Q: Which surface of the target does this nanobody cover?

A: The target is endoribonuclease YbeY from Verrucomicrobiota. The covered surface includes a strand and the helices and loops around it, and mixes acidic side chains with hydrophobic ones and histidines.

Q: Here are the sequences, numbered sequentially along each chain rather than by an antibody scheme.

Target: MSQIQLEINNRYKQLLDPESATVTLFTAIEASGHFPIQSGELSIVFVGDPEIGQIHDDFMDDPSPTDVITFPADPEMDFAGEIIVSVDHAIRKSKELDLPLTRELSLYLVHGWLHLAGYDDLNEADRAEMRKAEQIALDLIDAHGAPVDFKLA

Starting nanobody: EVQLVESGGGLVQAGGSLRLFCAASGFTFTDHVMAWLRQAPGKRREWVAYIRTNGRPKYADSVRDRFTISRDNAKNTVSLQMNSLKPEDTAIYFCAALSIYESLSGSSVRFNIHWGQGTQVTVSS

This is the structural model for those sequences.
Amino acid sequence: MSQIQLEINNRYKQLLDPESATVTLFTAIEASGHFPIQSGELSIVFVGDPEIGQIHDDFMDDPSPTDVITFPADPEMDFAGEIIVSVDHAIRKSKELDLPLTRELSLYLVHGWLHLAGYDDLNEADRAEMRKAEQIALDLIDAHGAPVDFKLA
Amino acid sequence: EVQLVESGGGLVQAGGSLRLFCAASGFTFTDHVMAWLRQAPGKRREWVAYIRTNGRPKYADSVRDRFTISRDNAKNTVSLQMNSLKPEDTAIYFCAALSIYESLSGSSVRFNIHWGQGTQVTVSS
């Protein structure tokens, strides 16, 4: 039985119905048991660069867009955390790397989950462990069997 | 060890004022965004105000023009002046310190939040 309640808010108009893909992705990670996080509501928000830049600026006085912003769990509120991703950033990065959008968006979501699971990337050693965990998570998602597909209009 | 101790809560009539204080220790105060959040009965904890390391504040729409957040870096304190209080301001108010981490590449941001134990504010009609 899942202990994570996903709340998905798609604020990016060109991103088509990401709910099924997001549920499939996080169900695979949760079912694996490899990267446990705090139980409760996990909020997932898909935004563009202007909105994620505003959030960045609100806290850091830096309006530059980021790819992922992660807010921590609050056990007293039955809240598992919040993962905010820029679809604009994923589109640019996927084109730059000549890789599918699904791969890039999945990576951002996995990255946010791993932060909630206690992984970090503040120095080269932590970054190496984060990158290894990201690959394990992506492999678990692929092996789960149900497709993950993020599509633009 | 990070410690945040709130004080100044209490019972006040609508239209009244209260000033909350938060004493901080166990971390480099000047490097942290400081915040007040509140939790009303049966509701999720919500942001009320935060004050950045450079002293610039931000407020939730519901409290803008009524509440003032300030920080004293010499004393490691943050305060919240609450004026024109309404019954809907009734809540437990929490002081928070935000540790903000950017990835090594600079492309992603993660927050950690340290909480105080909270102080009750009750506004009677």

How is each mutant judged?

A: Against the current lead, initially the starting nanobody. All structures and outcomes come from computation, not from experiment.

Q: What does Y101R do in the binder's CDR3?

A: It ranks worse. Arginine keeps the tyrosine's contact with target L122 and adds a salt bridge to target D120, so the contacts do not explain the decline.

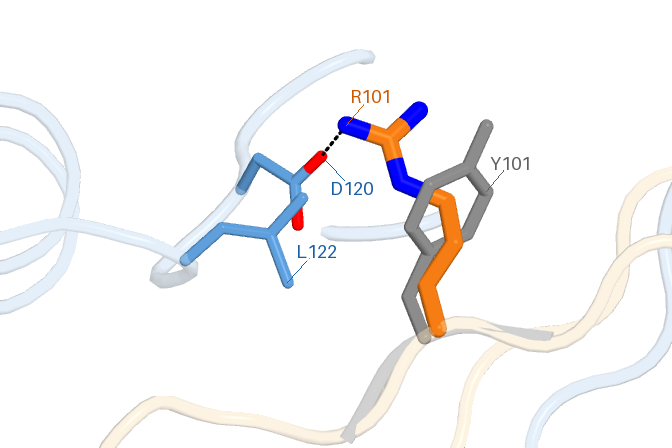
Y101R beside target D120 and L122, with the old side chain gray, the new one orange and target residues blue. The close-ups each come from a single predicted structure, whose polar contacts are dashed; the description keeps to bonds found in a majority of the models.

Q: What about N54R in CDR2 with R110N in CDR3?

A: Predicted binding is far weaker. In the lead, N54 hydrogen-bonds to target D61, while R110 lies against target H115 and pairs with D120. The mutant cannot be placed reliably, and neither mutation can be blamed alone.

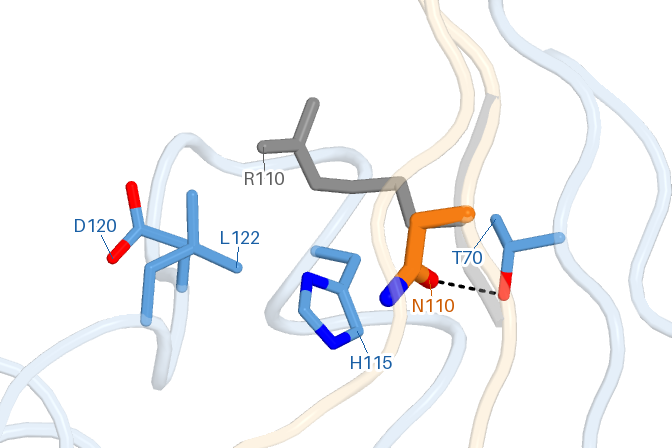
R110N with target T70, H115, D120 and L122.

Q: And V109L in CDR3?

A: Predicted affinity is essentially unchanged. Leucine preserves the backbone hydrogen bonds to target V68 and T70 and also reaches H56, T66 and I69, to no evident benefit. Valine stays.

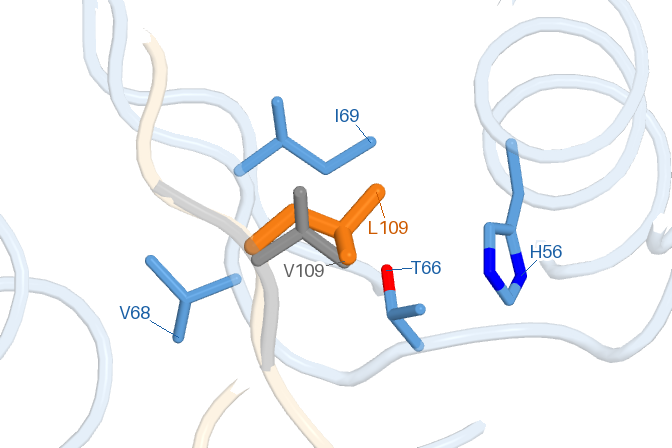
V109L with target H56, T66, V68 and I69.

Q: How does S103Y, in the same loop, fare?

A: The calculation strongly disfavors it. Serine only grazes target D121, and the mutant has no dependable binding geometry. Perhaps the loop has no room for a ring here.

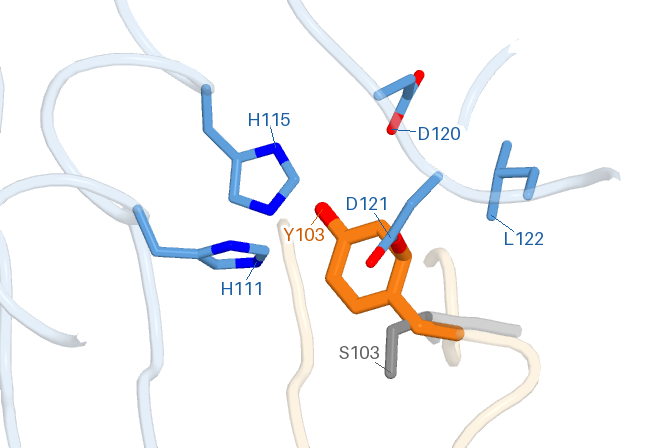
S103Y near target H111, H115, D120, D121 and L122.

Q: Suppose CDR3 takes both R110S and F111M?

A: That ranks far worse. Serine cannot reproduce R110's salt bridge to target D120, and methionine replaces a ring nestled against target F59, I69 and F71. Either could matter, but the modelled complex is too uncertain to show new contacts.

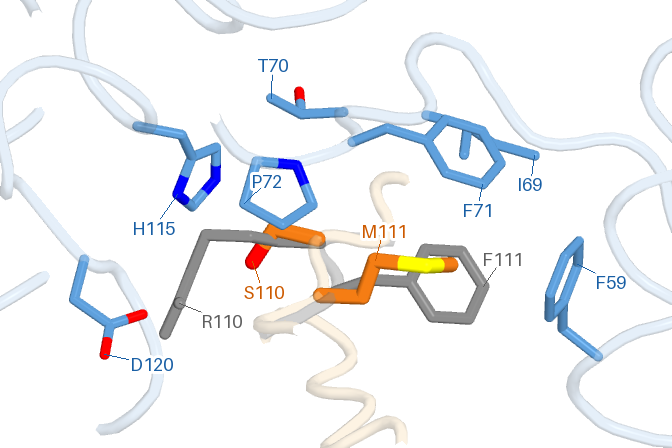
R110S and F111M with target F59, I69, F71, H115 and D120.

Q: What happens with two lysines, N54K and R110K?

A: Predicted affinity decreases sharply, and no reliable pose emerges. Lysine retains the charge at 110, so arginine's flat guanidinium group may matter beside target H115 and D120. However, losing N54's hydrogen bond to target D61 could also be responsible.

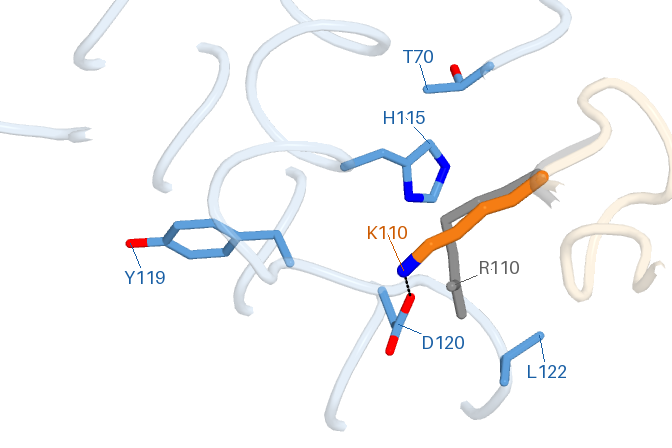
R110K with target T70, H115, Y119, D120 and L122.

Q: And S103R?

A: It is computed to be very unfavorable, again without a trustworthy pose. Arginine could in principle pair with target D121, which serine merely brushes, but this result and the tyrosine's suggest that bulk is the problem.

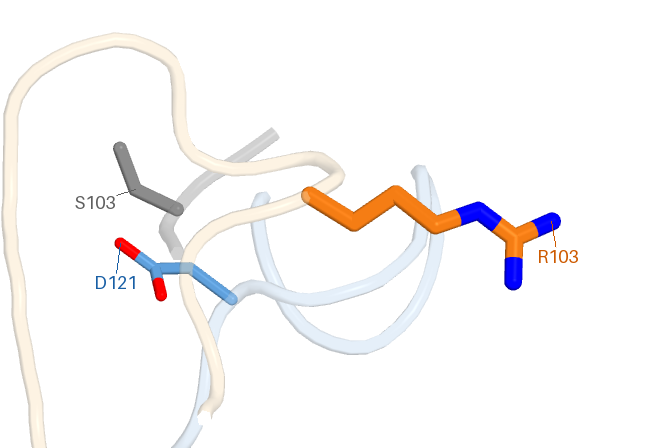
S103R, overlaid on the current lead's pose, near target D121.

Q: What does R52N do in CDR2?

A: Predicted binding is stronger, and this mutant becomes the current lead. Arginine's salt bridge to target D61 and hydrogen bond to the D57 backbone give way to a hydrogen bond with D61, while contact with target F59 persists. Binder R56 now pairs with target D57, and binder V33 and W115 touch target F59 and D74, respectively. The shorter side chain may let its neighbors settle closer.

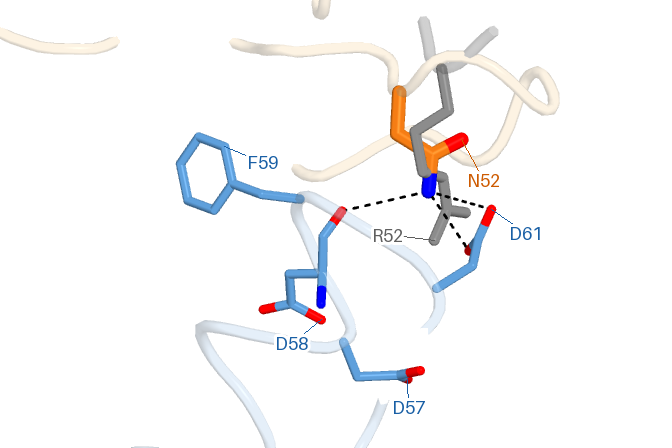
R52N with target D57, D58, F59 and D61.

Q: With R52N in place, what about Y50L nearby?

A: It ranks about the same and is not kept. Leucine gives up tyrosine's hydrogen bond and packing with target D58 but still meets F59, suggesting that this hydrogen bond is dispensable.

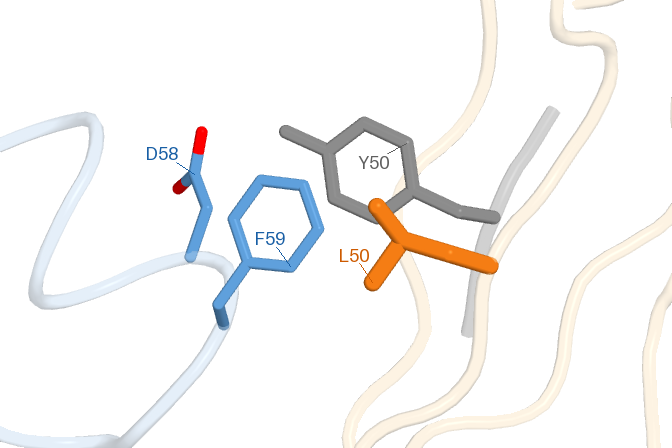
Y50L with target D58 and F59.

Q: How about V109L together with F111I?

A: Predicted affinity increases, and both join R52N in the current lead. L109 adds target H56 and I69 to its contact with M60. I111 retains the ring's partners, target F59, I69 and F71, and also rests against T70 and P72. The backbone bonds to the strand survive, though binder E102 leaves target M60 and binder W115 leaves target D74. Since V109L alone is neutral in the starting design, the gain plausibly comes from F111I or from the two fitting together.

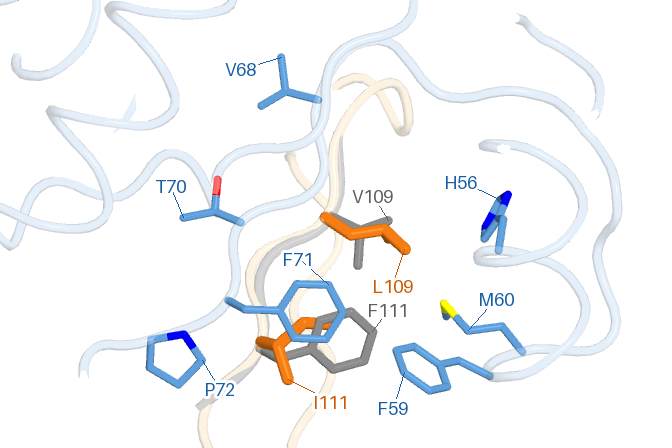
V109L and F111I with target H56, F59, M60, V68, T70, F71 and P72.

Q: What of S108Y, next door?

A: It is heavily disfavored by the calculation. Serine touches target V68 and hydrogen-bonds to H111. Tyrosine spreads across target V68, T70, H111 and H115, bonding to T70 and H115 instead. Among other shifts, binder L104 loses its backbone bond to target D121, so the ring may win local contacts by displacing the loop.

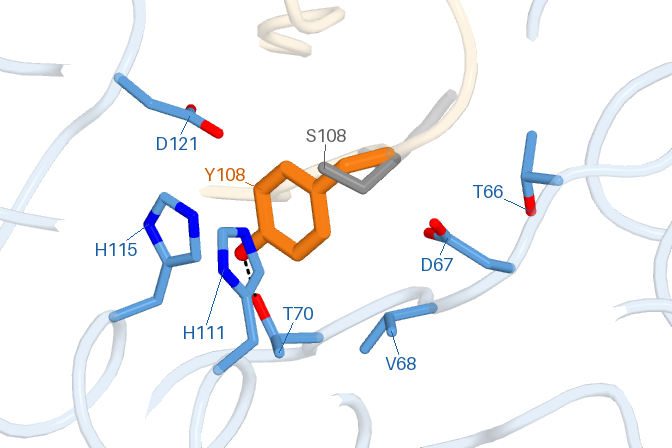
S108Y with target V68, T70, H111, H115 and D121.

Q: Does S105G in CDR3 change the prediction?

A: Hardly at all, so serine stays. Neither residue makes lasting contact with the target, although binder L104 loses touch with target L122.

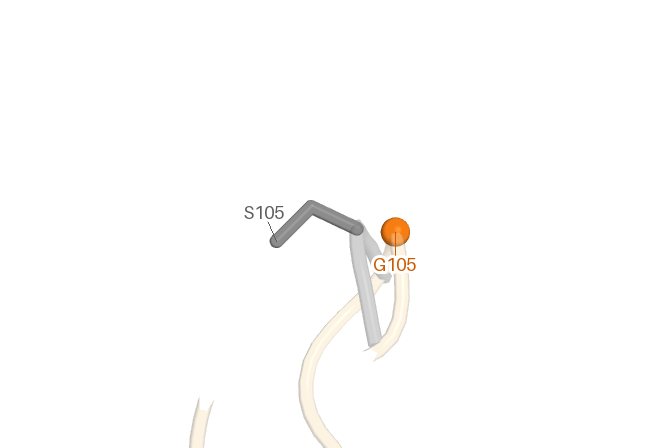
S105G, with no target residue close enough to draw.

Q: And N112E, further along the loop?

A: The ranking holds level, and the lead is unchanged. Both side chains only skim target P72, which may be why the added charge matters little.

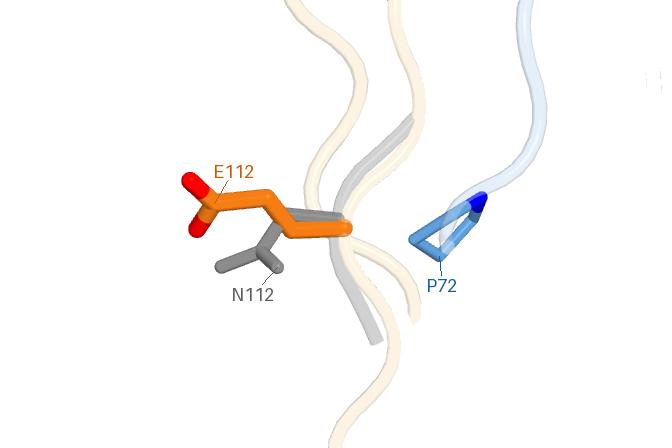
N112E beside target P72.

Q: What does I100Y do, early in CDR3?

A: Predicted binding is much weaker. Isoleucine contacts target F59 and M60, whereas tyrosine keeps only M60. Binder Y50 also loses F59, N52 loses its bond to the target D58 backbone, and L109 loses target H56. The larger ring seems to disturb the whole cluster.

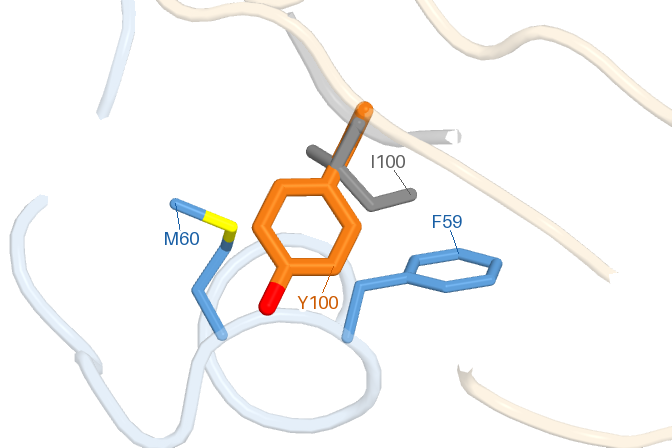
I100Y with target F59 and M60.

Q: How do T53I in CDR2 and S103G in CDR3 fare together?

A: They are computed to be roughly neutral, and neither is kept. Position 53 has no persistent target contact either way. Serine at 103 brushes target D121 and L122, and glycine only D121, consistent with a small residue sufficing there.

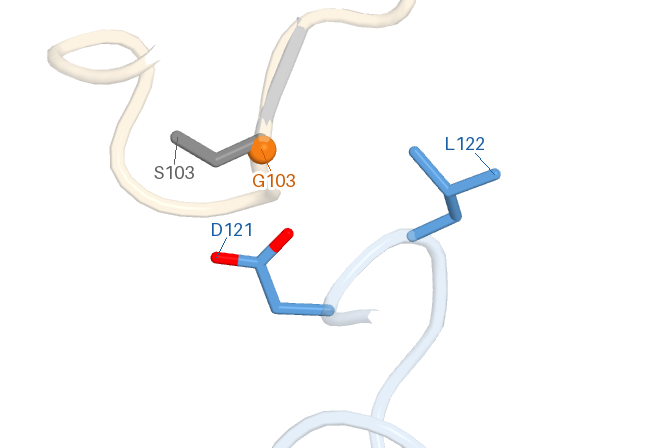
S103G near target D121 and L122.

Q: What about N52Y with I100L?

A: The pair ranks far worse. Leucine still meets target F59 and M60. Tyrosine only leans on target D58, giving up asparagine's contact with F59 and its hydrogen bonds to D61 and the D58 backbone. Binder R56 also releases target D57. This points toward position 52, though neither mutation is isolated.

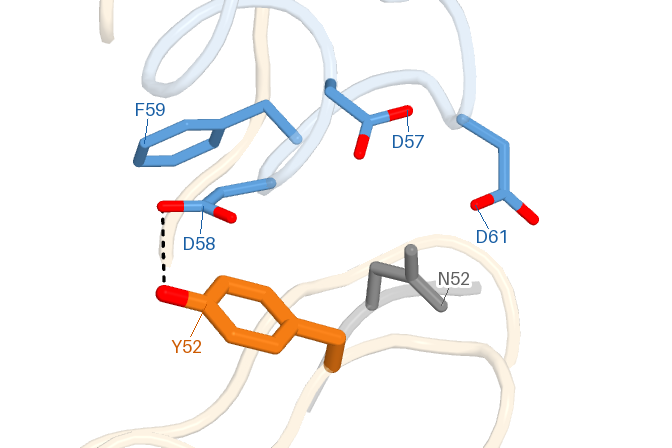
N52Y with target D57, D58, F59 and D61.

Q: And N52T with S103G?

A: Predicted affinity decreases steeply. Threonine likewise trades asparagine's contacts for packing against target D58, while glycine still grazes target D121. Because S103G is tolerated alongside T53I, N52T is the likelier cause.

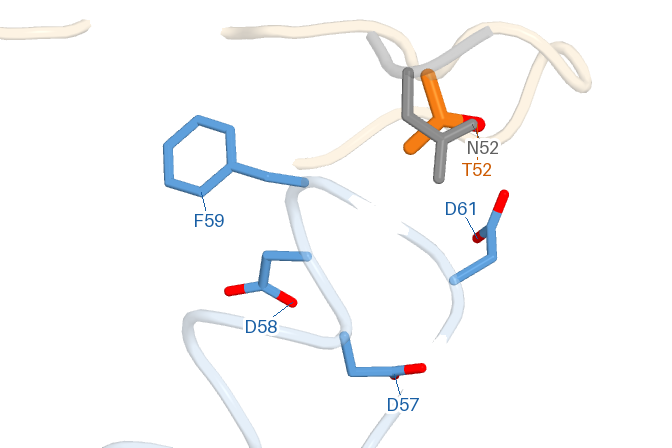
N52T with target D57, D58, F59 and D61.

Q: Which design ranks best overall?

A: The one carrying R52N, V109L and F111I. It ranks far better than the start, and its interface is predicted with confidence.

Its sequence: EVQLVESGGGLVQAGGSLRLFCAASGFTFTDHVMAWLRQAPGKRREWVAYINTNGRPKYADSVRDRFTISRDNAKNTVSLQMNSLKPEDTAIYFCAALSIYESLSGSSLRINIHWGQGTQVTVSS

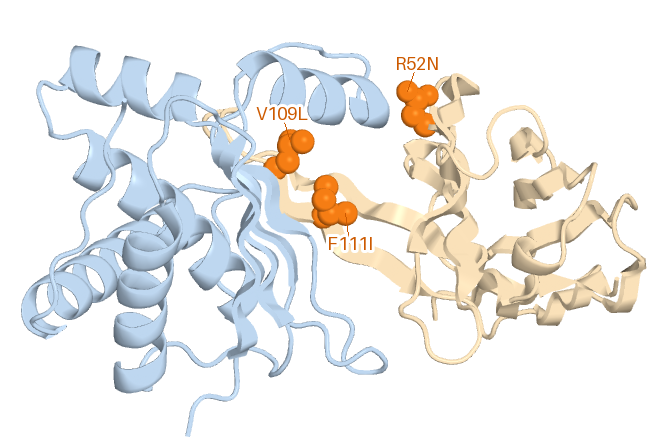
The whole final complex, with the target pale blue, the binder pale orange and the side chains of R52N, V109L and F111I as orange spheres.

Q: What does this target want from a binder?

A: The predictions favor a CDR3 whose backbone, at 107, 109 and 111, pairs with target D67, V68 and T70. Aliphatic side chains suit the adjoining hydrophobic patch: binder I100, L109 and I111 together cover target F59, M60, I69 and F71. Binder L104 holds the loop against target D121 through E124, and R110 reaches target H115 and D120. That arginine appears worth keeping, although it is never changed alone.

Around this core, the models favor polar partners for the target's acids. Asparagine is preferred at binder 52, where it bonds to target D58 and D61. Binder R56 and K58 form salt bridges nearby, as do framework R44 and R45 with target E41, D74 and E76.

The calculations tolerate the substitutions tried at binder 50, 53, 105 and 112. They argue against bulk at 103 and 108, tyrosine at 100, and assuming that an extra salt bridge or broader packing means stronger predicted binding.